# Fitting a nanobody to a tail fiber assembly protein

A binder that settles onto loops has a mixed chemical problem to solve. Greasy side chains lie beside charged ones and exposed backbone, and any polar group that the binder buries must give up water and find a new partner. The site here, on a tail fiber assembly protein from Salmonella enterica, was mostly loop, with a little strand and helix. The binder was a nanobody of 116 residues.

Target sequence: MRHVKNFTKTTELTLVQQKLSENCSIQFIHDESGVDWYVLQKLFQPDTLKIQYDKTGLIIAADKDATKLFPPNCSVVEFADTDIPDGFQPGNFTYSNGVIAPVQIDYV

Starting nanobody: EVQLVESGGGQVETGGSLRLSCQASGSTDTIDFMAWFRQRPGKEREFVATIMMNIPYITYGSSVKGRFTISRDNAKSTVYLQMNSLKPEDTAVYYCYANTEDGVSWGQGTQVTVSS

Co-folded model of the target and the binder:
């Protein structure tokens, strides 16, 4: 299962990226290994759910079609349907260390 | 650092409309996207809508798609949520969220109550 981490804005564009941005409003982001999001989104399995989580671990977006996600300052990890907890939706679940868990009520 | 202040909550009848605002202050140039979440009484928090600040990219939660519209005014560092065709199940505290290069910020929330 693919896990791509810590996307940041790409400021030094390749010649291909520069040419693409001349014709439309497009933003490039890359993961911590320097690989562009539009490349990485093609590498996920088609039948998995792609989970986008922020720096606090909150899951803020999910889709089986990775092209519907855009994850600046976030990470993306894919899960098989059988590994998704009942009642899952973005906003009330977190991701940590391979686990999707409900948001805990803050007691402190 | 980014601070978020929601406004525009209140009480409205079923079928009515309401517009929420979320004004950002501080390091607002570091914001990549803003979002609305809500927590209905006795329910877990849920995603409502996301808007990217720098590109034309918007997403909606399935329960609000077609009824709610998110928009932005970058000159005012403000994001809006236009809520139409309101239902009692839209009663919730609505929270503004900002995702920045430095981390995440949340607003205090604004109450929306839809009466039958």
């Amino acid at each position: 299962m693919r896990h791509v981490k810590n996307f940041t804005k790409t400021t030094e564009l390749t010649l291909v990226q520069q040419k693409l941005s001349e014709n439309c409003s497009i933003q490039f982001i890359h993961d911590e290994s320097g690989v562009d999001w539009y490349v990485l989104q093609k590498l996920f399995q088609p039948d998995t759910l792609k989970i986008q989580y922020d720096k606090t671990g909150l899951i803020i977006a999910a889709d089986k079609d990775a092209t519907k996600l855009f994850p600046p300052n976030c990470s993306v990890v894919e899960f098989a349907d059988t590994d998704i907890p009942d009642g899952f939706q973005p906003g009330n679940f977190t991701y940590s260390n391979g686990v999707i868990a409900p948001v805990q009520i803050d007691y402190v | 650092e980014v601070q978020l202040v929601e406004s525009g909550g209140g009480q409205v009848e079923t079928g009515g409309s309401l517009r929420l605002s979320c004004q950002a202050s501080g390091s607002t140039d570091t914001i990549d996207f803003m979002a609305w979440f809500r927590q209905r009484p006795g329910k877990e928090r849920e995603f409502v809508a996301t808007i990217m600040m720098n590109i034309p990219y918007i997403t909606y939660g399935s329960s609000v798609k077609g009824r709610f519209t998110i928009s932005r005014d970058n000159a005012k560092s403000t994001v809006y949520l236009q809520m139409n065709s309101l239902k009692p199940e839209d009663t919730a505290v609505y929270y503004c969220y900002a995702n920045t290069e430095d981390g995440v910020s949340w607003g205090q929330g604004t109450q929306v109550t839809v009466s039958s």

Every structure and binding outcome below was computed from modelled interfaces, and none was measured. Residues are numbered sequentially along each chain, without an antibody numbering scheme.

In the starting model, the nanobody's three binding loops, CDR1, CDR2 and CDR3, all reached the target, as did part of its framework. A script chose the replacements, and each was made on the best design so far and compared with it.

## Round 1: D32N

The binder's Asp32, in CDR1, lay against the target's Pro72 and hydrogen-bonded to its Asn73. The predicted effect of D32N was that binding got much weaker.

Asn32 still touched Pro72, but the bond to Asn73 disappeared, as did one between the backbone of the binder's Glu101 and the target's Lys55. The two side chains are almost the same shape, so the carboxylate, a stronger hydrogen-bond acceptor than an amide, was probably what mattered.

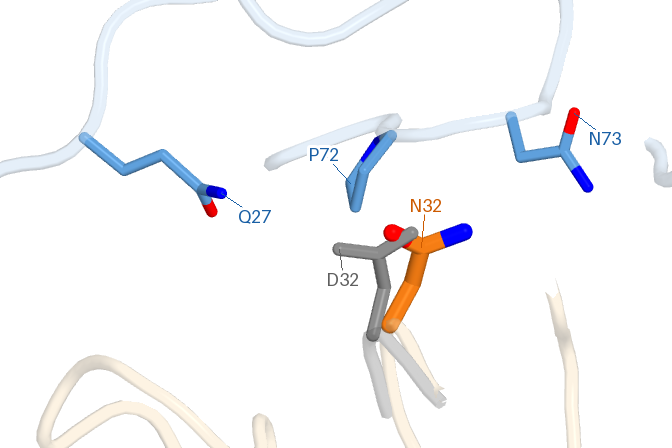
D32N beside the target's Gln27, Pro72 and Asn73, with the old side chain in gray, the new one in orange and target residues in blue. Throughout, dashed lines are the polar contacts of just the one model drawn; the text goes by what most predictions agree on, which may be fewer bonds.

## Round 2: F33W

Next door, the binder's Phe33 rested against the target's Ile60, Pro72 and Cys74. F33W likely made the nanobody a looser binder than the best design so far.

Trp33 kept only Ile60. The framework contacts shifted too: Phe37 picked up the target's Leu58 and Glu44 traded Asn92 for Ile105, while Arg45 lost its bond to the target's Gly91 backbone. The larger ring may have been too bulky to seat in the same spot.

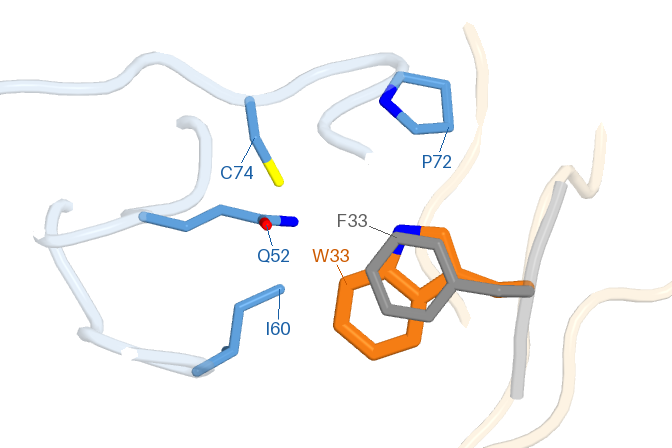
F33W with the target's Gln52, Ile60, Pro72 and Cys74.

## Round 3: I55V

In CDR2, Ile55 leaned on the target's Ile26, Gln27 and Phe70. With I55V in place, predicted binding was weaker.

Val55 reached the same residues, so the contacts alone did not explain the loss. Valine is one carbon shorter and may have filled the space less snugly.

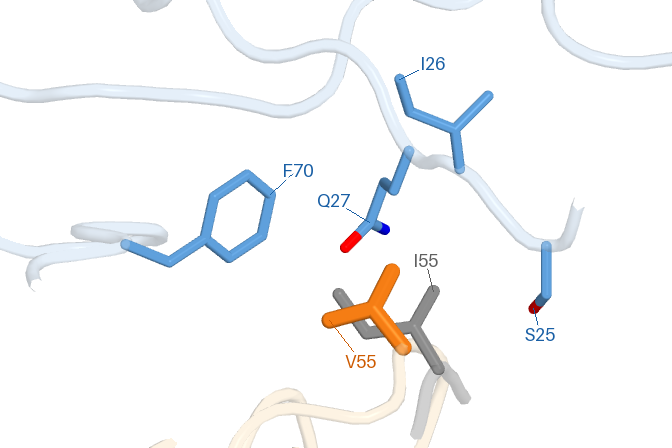
I55V with the target's Ser25, Ile26, Gln27 and Phe70.

## Round 4: E101H

Glu101, in CDR3, hydrogen-bonded through its backbone to the target's Lys55. The E101H variant's modelled binding paralleled that of the best design so far, and the replacement was not kept.

His101 made the same bond. A backbone contact can survive a change of side chain, which probably explains the tolerance.

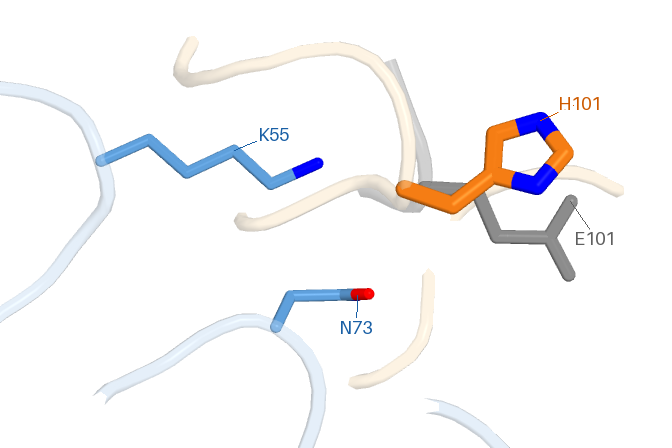
E101H near the target's Lys55 and Asn73.

## Round 5: G103D

Gly103, also in CDR3, only grazed the target's Lys55. Predicted affinity improved after G103D, and this variant became the best design so far.

Asp103 still only grazed Lys55, and the binder's Val104 lost touch with the target's Thr56, so no new contact accounted for the gain. A negative charge near the lysine may have helped, or replacing a flexible glycine may have steadied the loop.

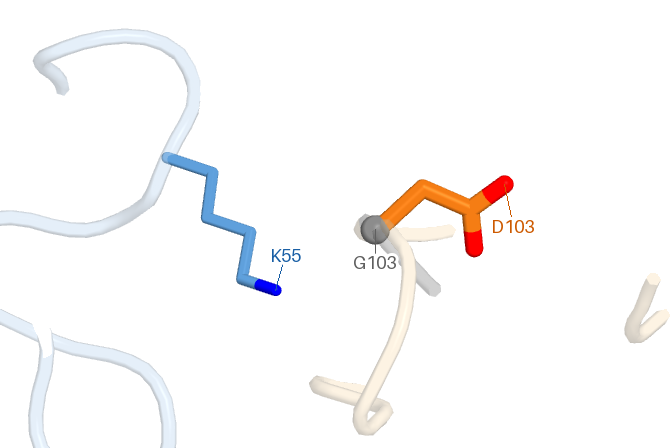
G103D beside the target's Lys55.

## Round 6: D102Y

The binder's Asp102 also just brushed the target's Lys55. The likely effect of D102Y, made on the design carrying G103D, was that binding got neither stronger nor weaker, and Asp102 stayed.

Tyr102 remained at the fringe. The binder's Val104 regained the target's Thr56, while its Glu101 lost the backbone bond to Lys55. These changes may have offset each other, and a negative charge did not seem necessary here.

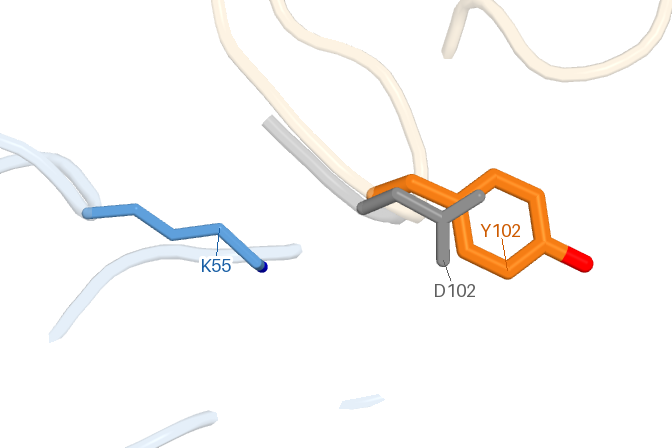
D102Y beside the target's Lys55.

## Round 7: N99Y

Earlier in CDR3, Asn99 hydrogen-bonded to the target's Asn73. N99Y was predicted to make the nanobody a far looser binder.

The variant had no reliable modelled pose, so its contacts could not be read. A tyrosine ring probably could not fit where a short amide had met its partner.

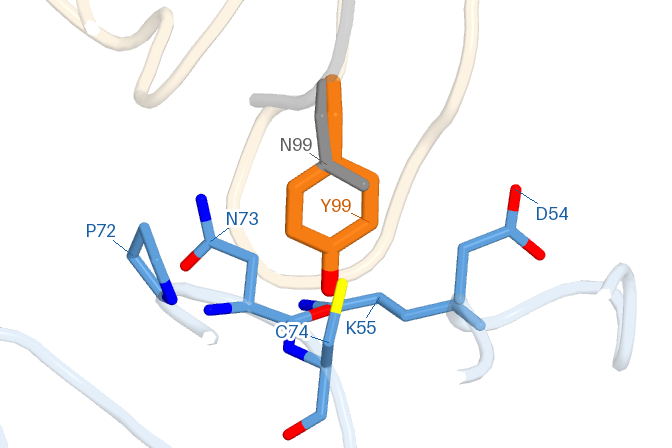
N99Y, laid onto the earlier design's pose, with the target's Asp54, Lys55, Pro72, Asn73 and Cys74.

## Round 8: Y57F

In the best design so far, CDR2's Tyr57 lay along the target's Lys68, Leu69 and Phe70 and hydrogen-bonded to the backbone of Lys68 and Phe70. With Y57F in place, predicted binding was stronger, and the replacement was carried forward alongside G103D.

Phe57 kept the ring contacts and gave up the hydrogen bonds. A partly buried hydroxyl has to repay the cost of leaving water, and this one perhaps did not. The plain ring seemed to suit the largely nonpolar surface better.

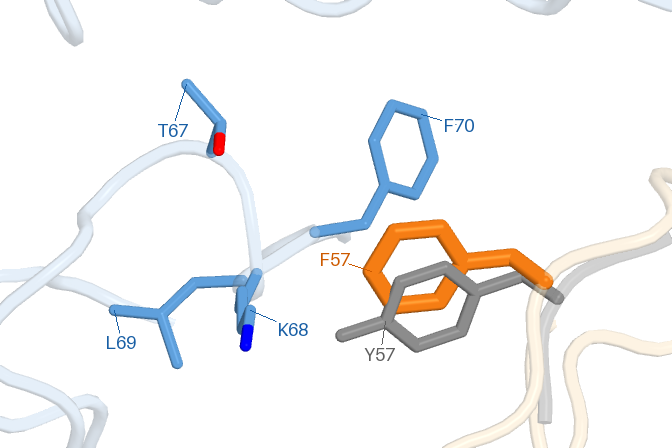
Y57F with the target's Thr67, Lys68, Leu69 and Phe70.

## Round 9: D32Y

The binder's Asp32 still touched the target's Pro72 and bonded to Asn73. In the predictions, the D32Y variant's binding fell far short of the best design so far.

Tyr32 lay against both residues, and the binder's Asn99 gained packing against Asn73, but the hydrogen bond from position 32 was gone. As with asparagine, losing the carboxylate and its bond was the likely cause, and extra surface contact did not compensate.

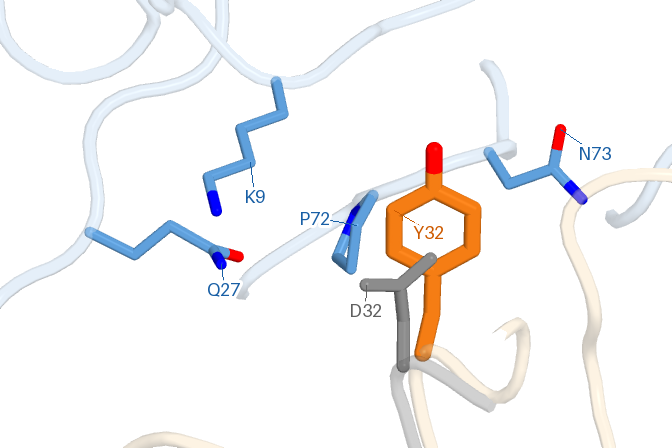
D32Y with the target's Lys9, Gln27, Pro72 and Asn73.

## Round 10: M53K

Met53, in CDR2, made no lasting contact with the target. Predicted affinity was essentially unchanged after M53K, which was not kept.

Lys53 found no partner either, and was probably too far from the target for its charge to matter.

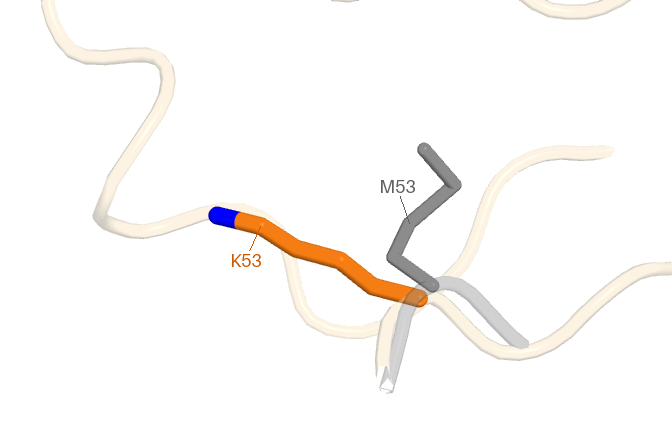
M53K, with no target residue close enough to be drawn.

## Round 11: N54Q

The binder's Asn54, in CDR2, skimmed the target's Ser25. The likely effect of N54Q was that binding stayed about the same, so asparagine remained.

The longer Gln54 skimmed the target's Gln27 as well, but such glancing contacts apparently added little.

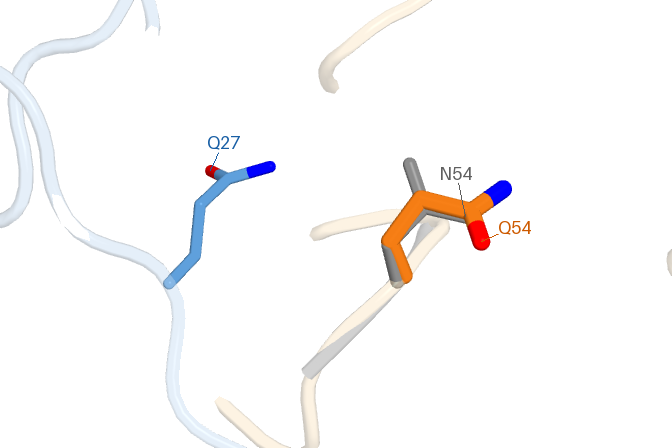
N54Q near the target's Gln27.

## Round 12: D29S

Asp29, in CDR1, had no consistent partner on the target. D29S likely made the nanobody neither a tighter nor a looser binder, and it was set aside.

Ser29 also stayed clear of the target. Compared with position 32, this suggested that CDR1's negative charge mattered where it had a specific partner.

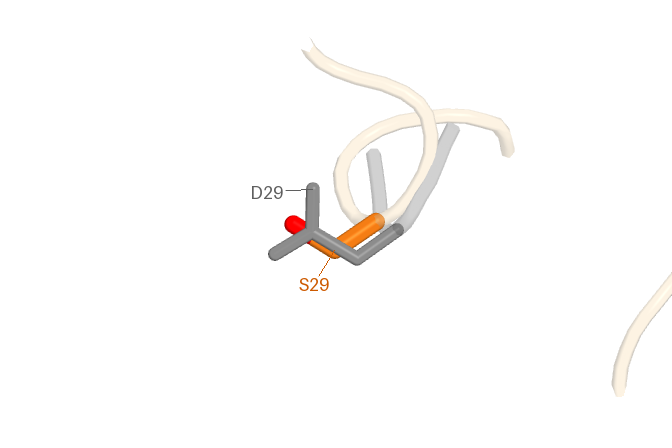
D29S, with no target residue near enough to appear.

## Round 13: Y97N

At the base of CDR3, Tyr97 hydrogen-bonded to the target's Asp54 and pressed against its Ile60. With Y97N in place, predicted binding was much weaker.

No dependable pose emerged. Asparagine was probably too short to reach Asp54 and too polar to cover Ile60. Since ring and hydroxyl were removed together, their contributions could not be separated.

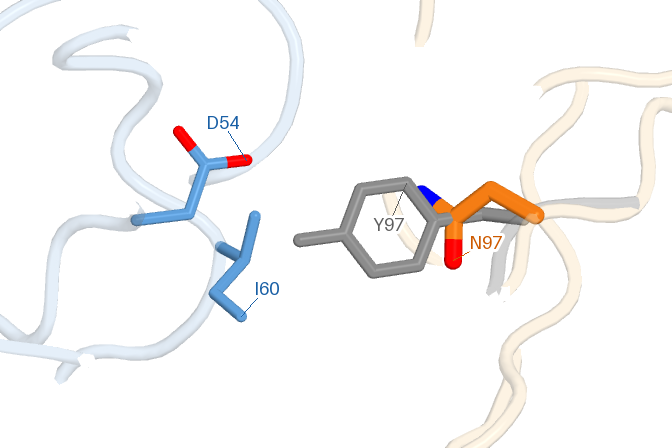
Y97N, laid onto the earlier design's pose, with the target's Asp54 and Ile60.

## Round 14: F33R

The binder's Phe33 still sat against the target's Ile60, Pro72 and Cys74. The F33R variant's modelled binding underperformed the best design so far by a wide margin.

The nanobody took a different pose, in which Arg33 formed a salt bridge with the target's Asp31, hydrogen-bonded to its Ser33 and touched its Leu40. The original nonpolar patch probably could not accommodate a charge. Together with tryptophan, this suggested that both size and greasiness counted here.

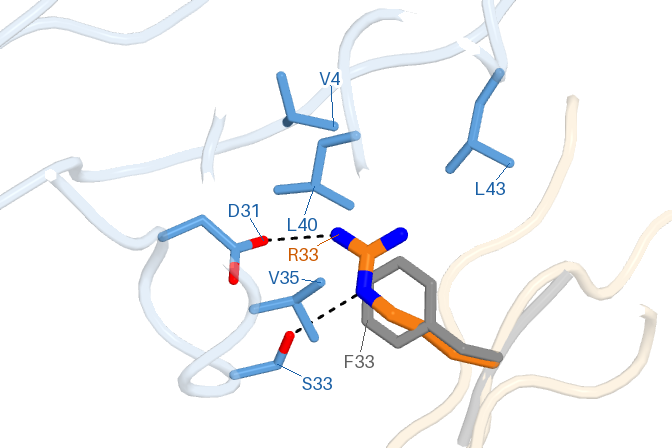
F33R, with the old binder laid onto the new pose, among the target's Val4, Asp31, Ser33, Val35, Leu40 and Leu43.

## Round 15: V104Y

Val104, in CDR3, nestled against the target's Asp54. Predicted affinity dropped sharply after V104Y.

Tyr104 touched the target's Thr56 instead. The ring was probably too large for the space beside Asp54, the residue that also partnered the binder's Tyr97.

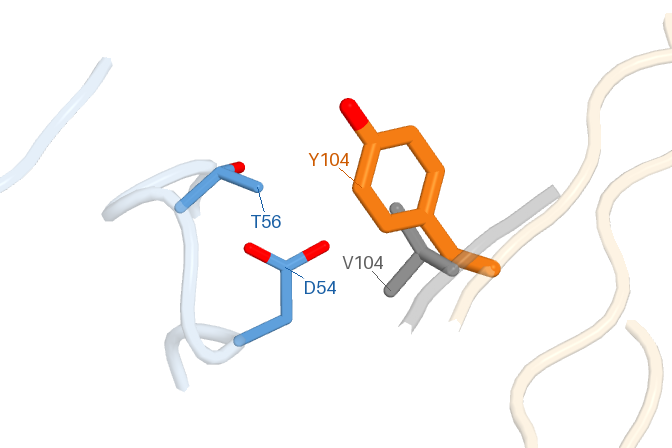
V104Y with the target's Asp54 and Thr56.

## Round 16: N99Q

The binder's Asn99 still held its hydrogen bond to the target's Asn73. The predicted effect of N99Q was that binding got far weaker.

As with tyrosine, the model could not place the variant with confidence. Glutamine keeps the amide and adds only one carbon, so this position seemed to demand a short side chain with just the right reach.

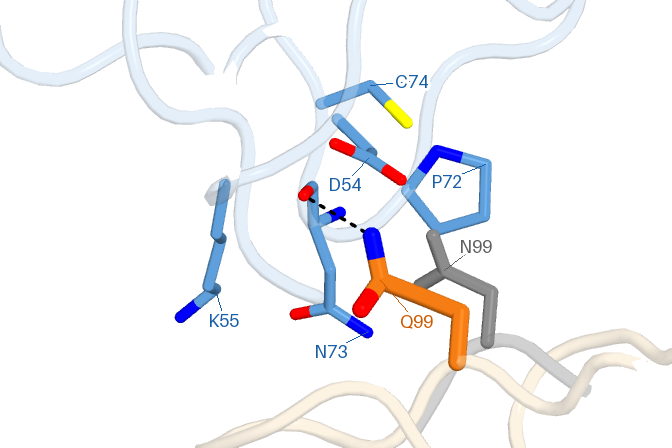
N99Q with the target's Asp54, Lys55, Pro72, Asn73 and Cys74.

## Round 17: M52F

Met52, in CDR2, covered the target's Phe70 and Pro72. M52F likely left the nanobody neither tighter nor looser in its binding, and methionine was retained.

Phe52 covered the same pair. Either nonpolar side chain appeared able to do the job.

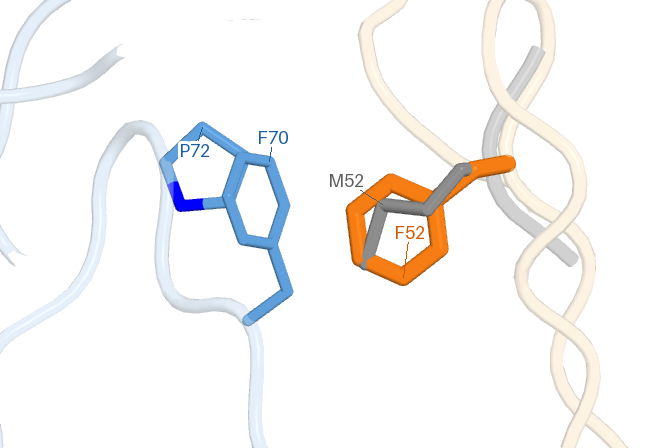
M52F against the target's Phe70 and Pro72.

## The final design

The best design overall was G103D+Y57F. Its predicted binding was much stronger than that of the starting nanobody, and its interface was modelled with confidence.

Final nanobody: EVQLVESGGGQVETGGSLRLSCQASGSTDTIDFMAWFRQRPGKEREFVATIMMNIPFITYGSSVKGRFTISRDNAKSTVYLQMNSLKPEDTAVYYCYANTEDDVSWGQGTQVTVSS

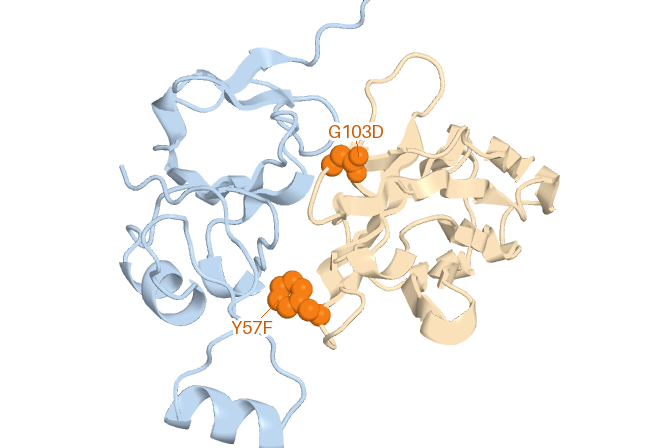
The final complex, with the target in pale blue, the binder in pale orange and the side chains changed by G103D+Y57F as orange spheres.

## What this target wants from a binder

The predictions favored well-fitted nonpolar side chains over the target's Ile26, Ile60, Phe70 and Pro72. On the binder, that meant phenylalanine at 33, isoleucine over valine at 55, phenylalanine over tyrosine at 57, and either methionine or phenylalanine at 52.

They also favored precise polar partners: the binder's Asp32 and Asn99 for the target's Asn73, and its Tyr97 for the target's Asp54, with a compact Val104 alongside. Aspartate was preferred to glycine at binder position 103, near the target's Lys55, though the reason was uncertain.

The framework's Phe37, Glu44, Arg45, Phe47 and Trp106 met the target's Leu58, Ile60 and the loop from Pro90 to Asn92, but were never varied. Binder positions 29, 53, 54, 101 and 102 each tolerated the one replacement tried.

The changes to avoid, by these predictions, were removing the carboxylate at binder position 32, adding bulk or charge at 33, shortening 55 or 97, lengthening 99, and putting a large ring at 104.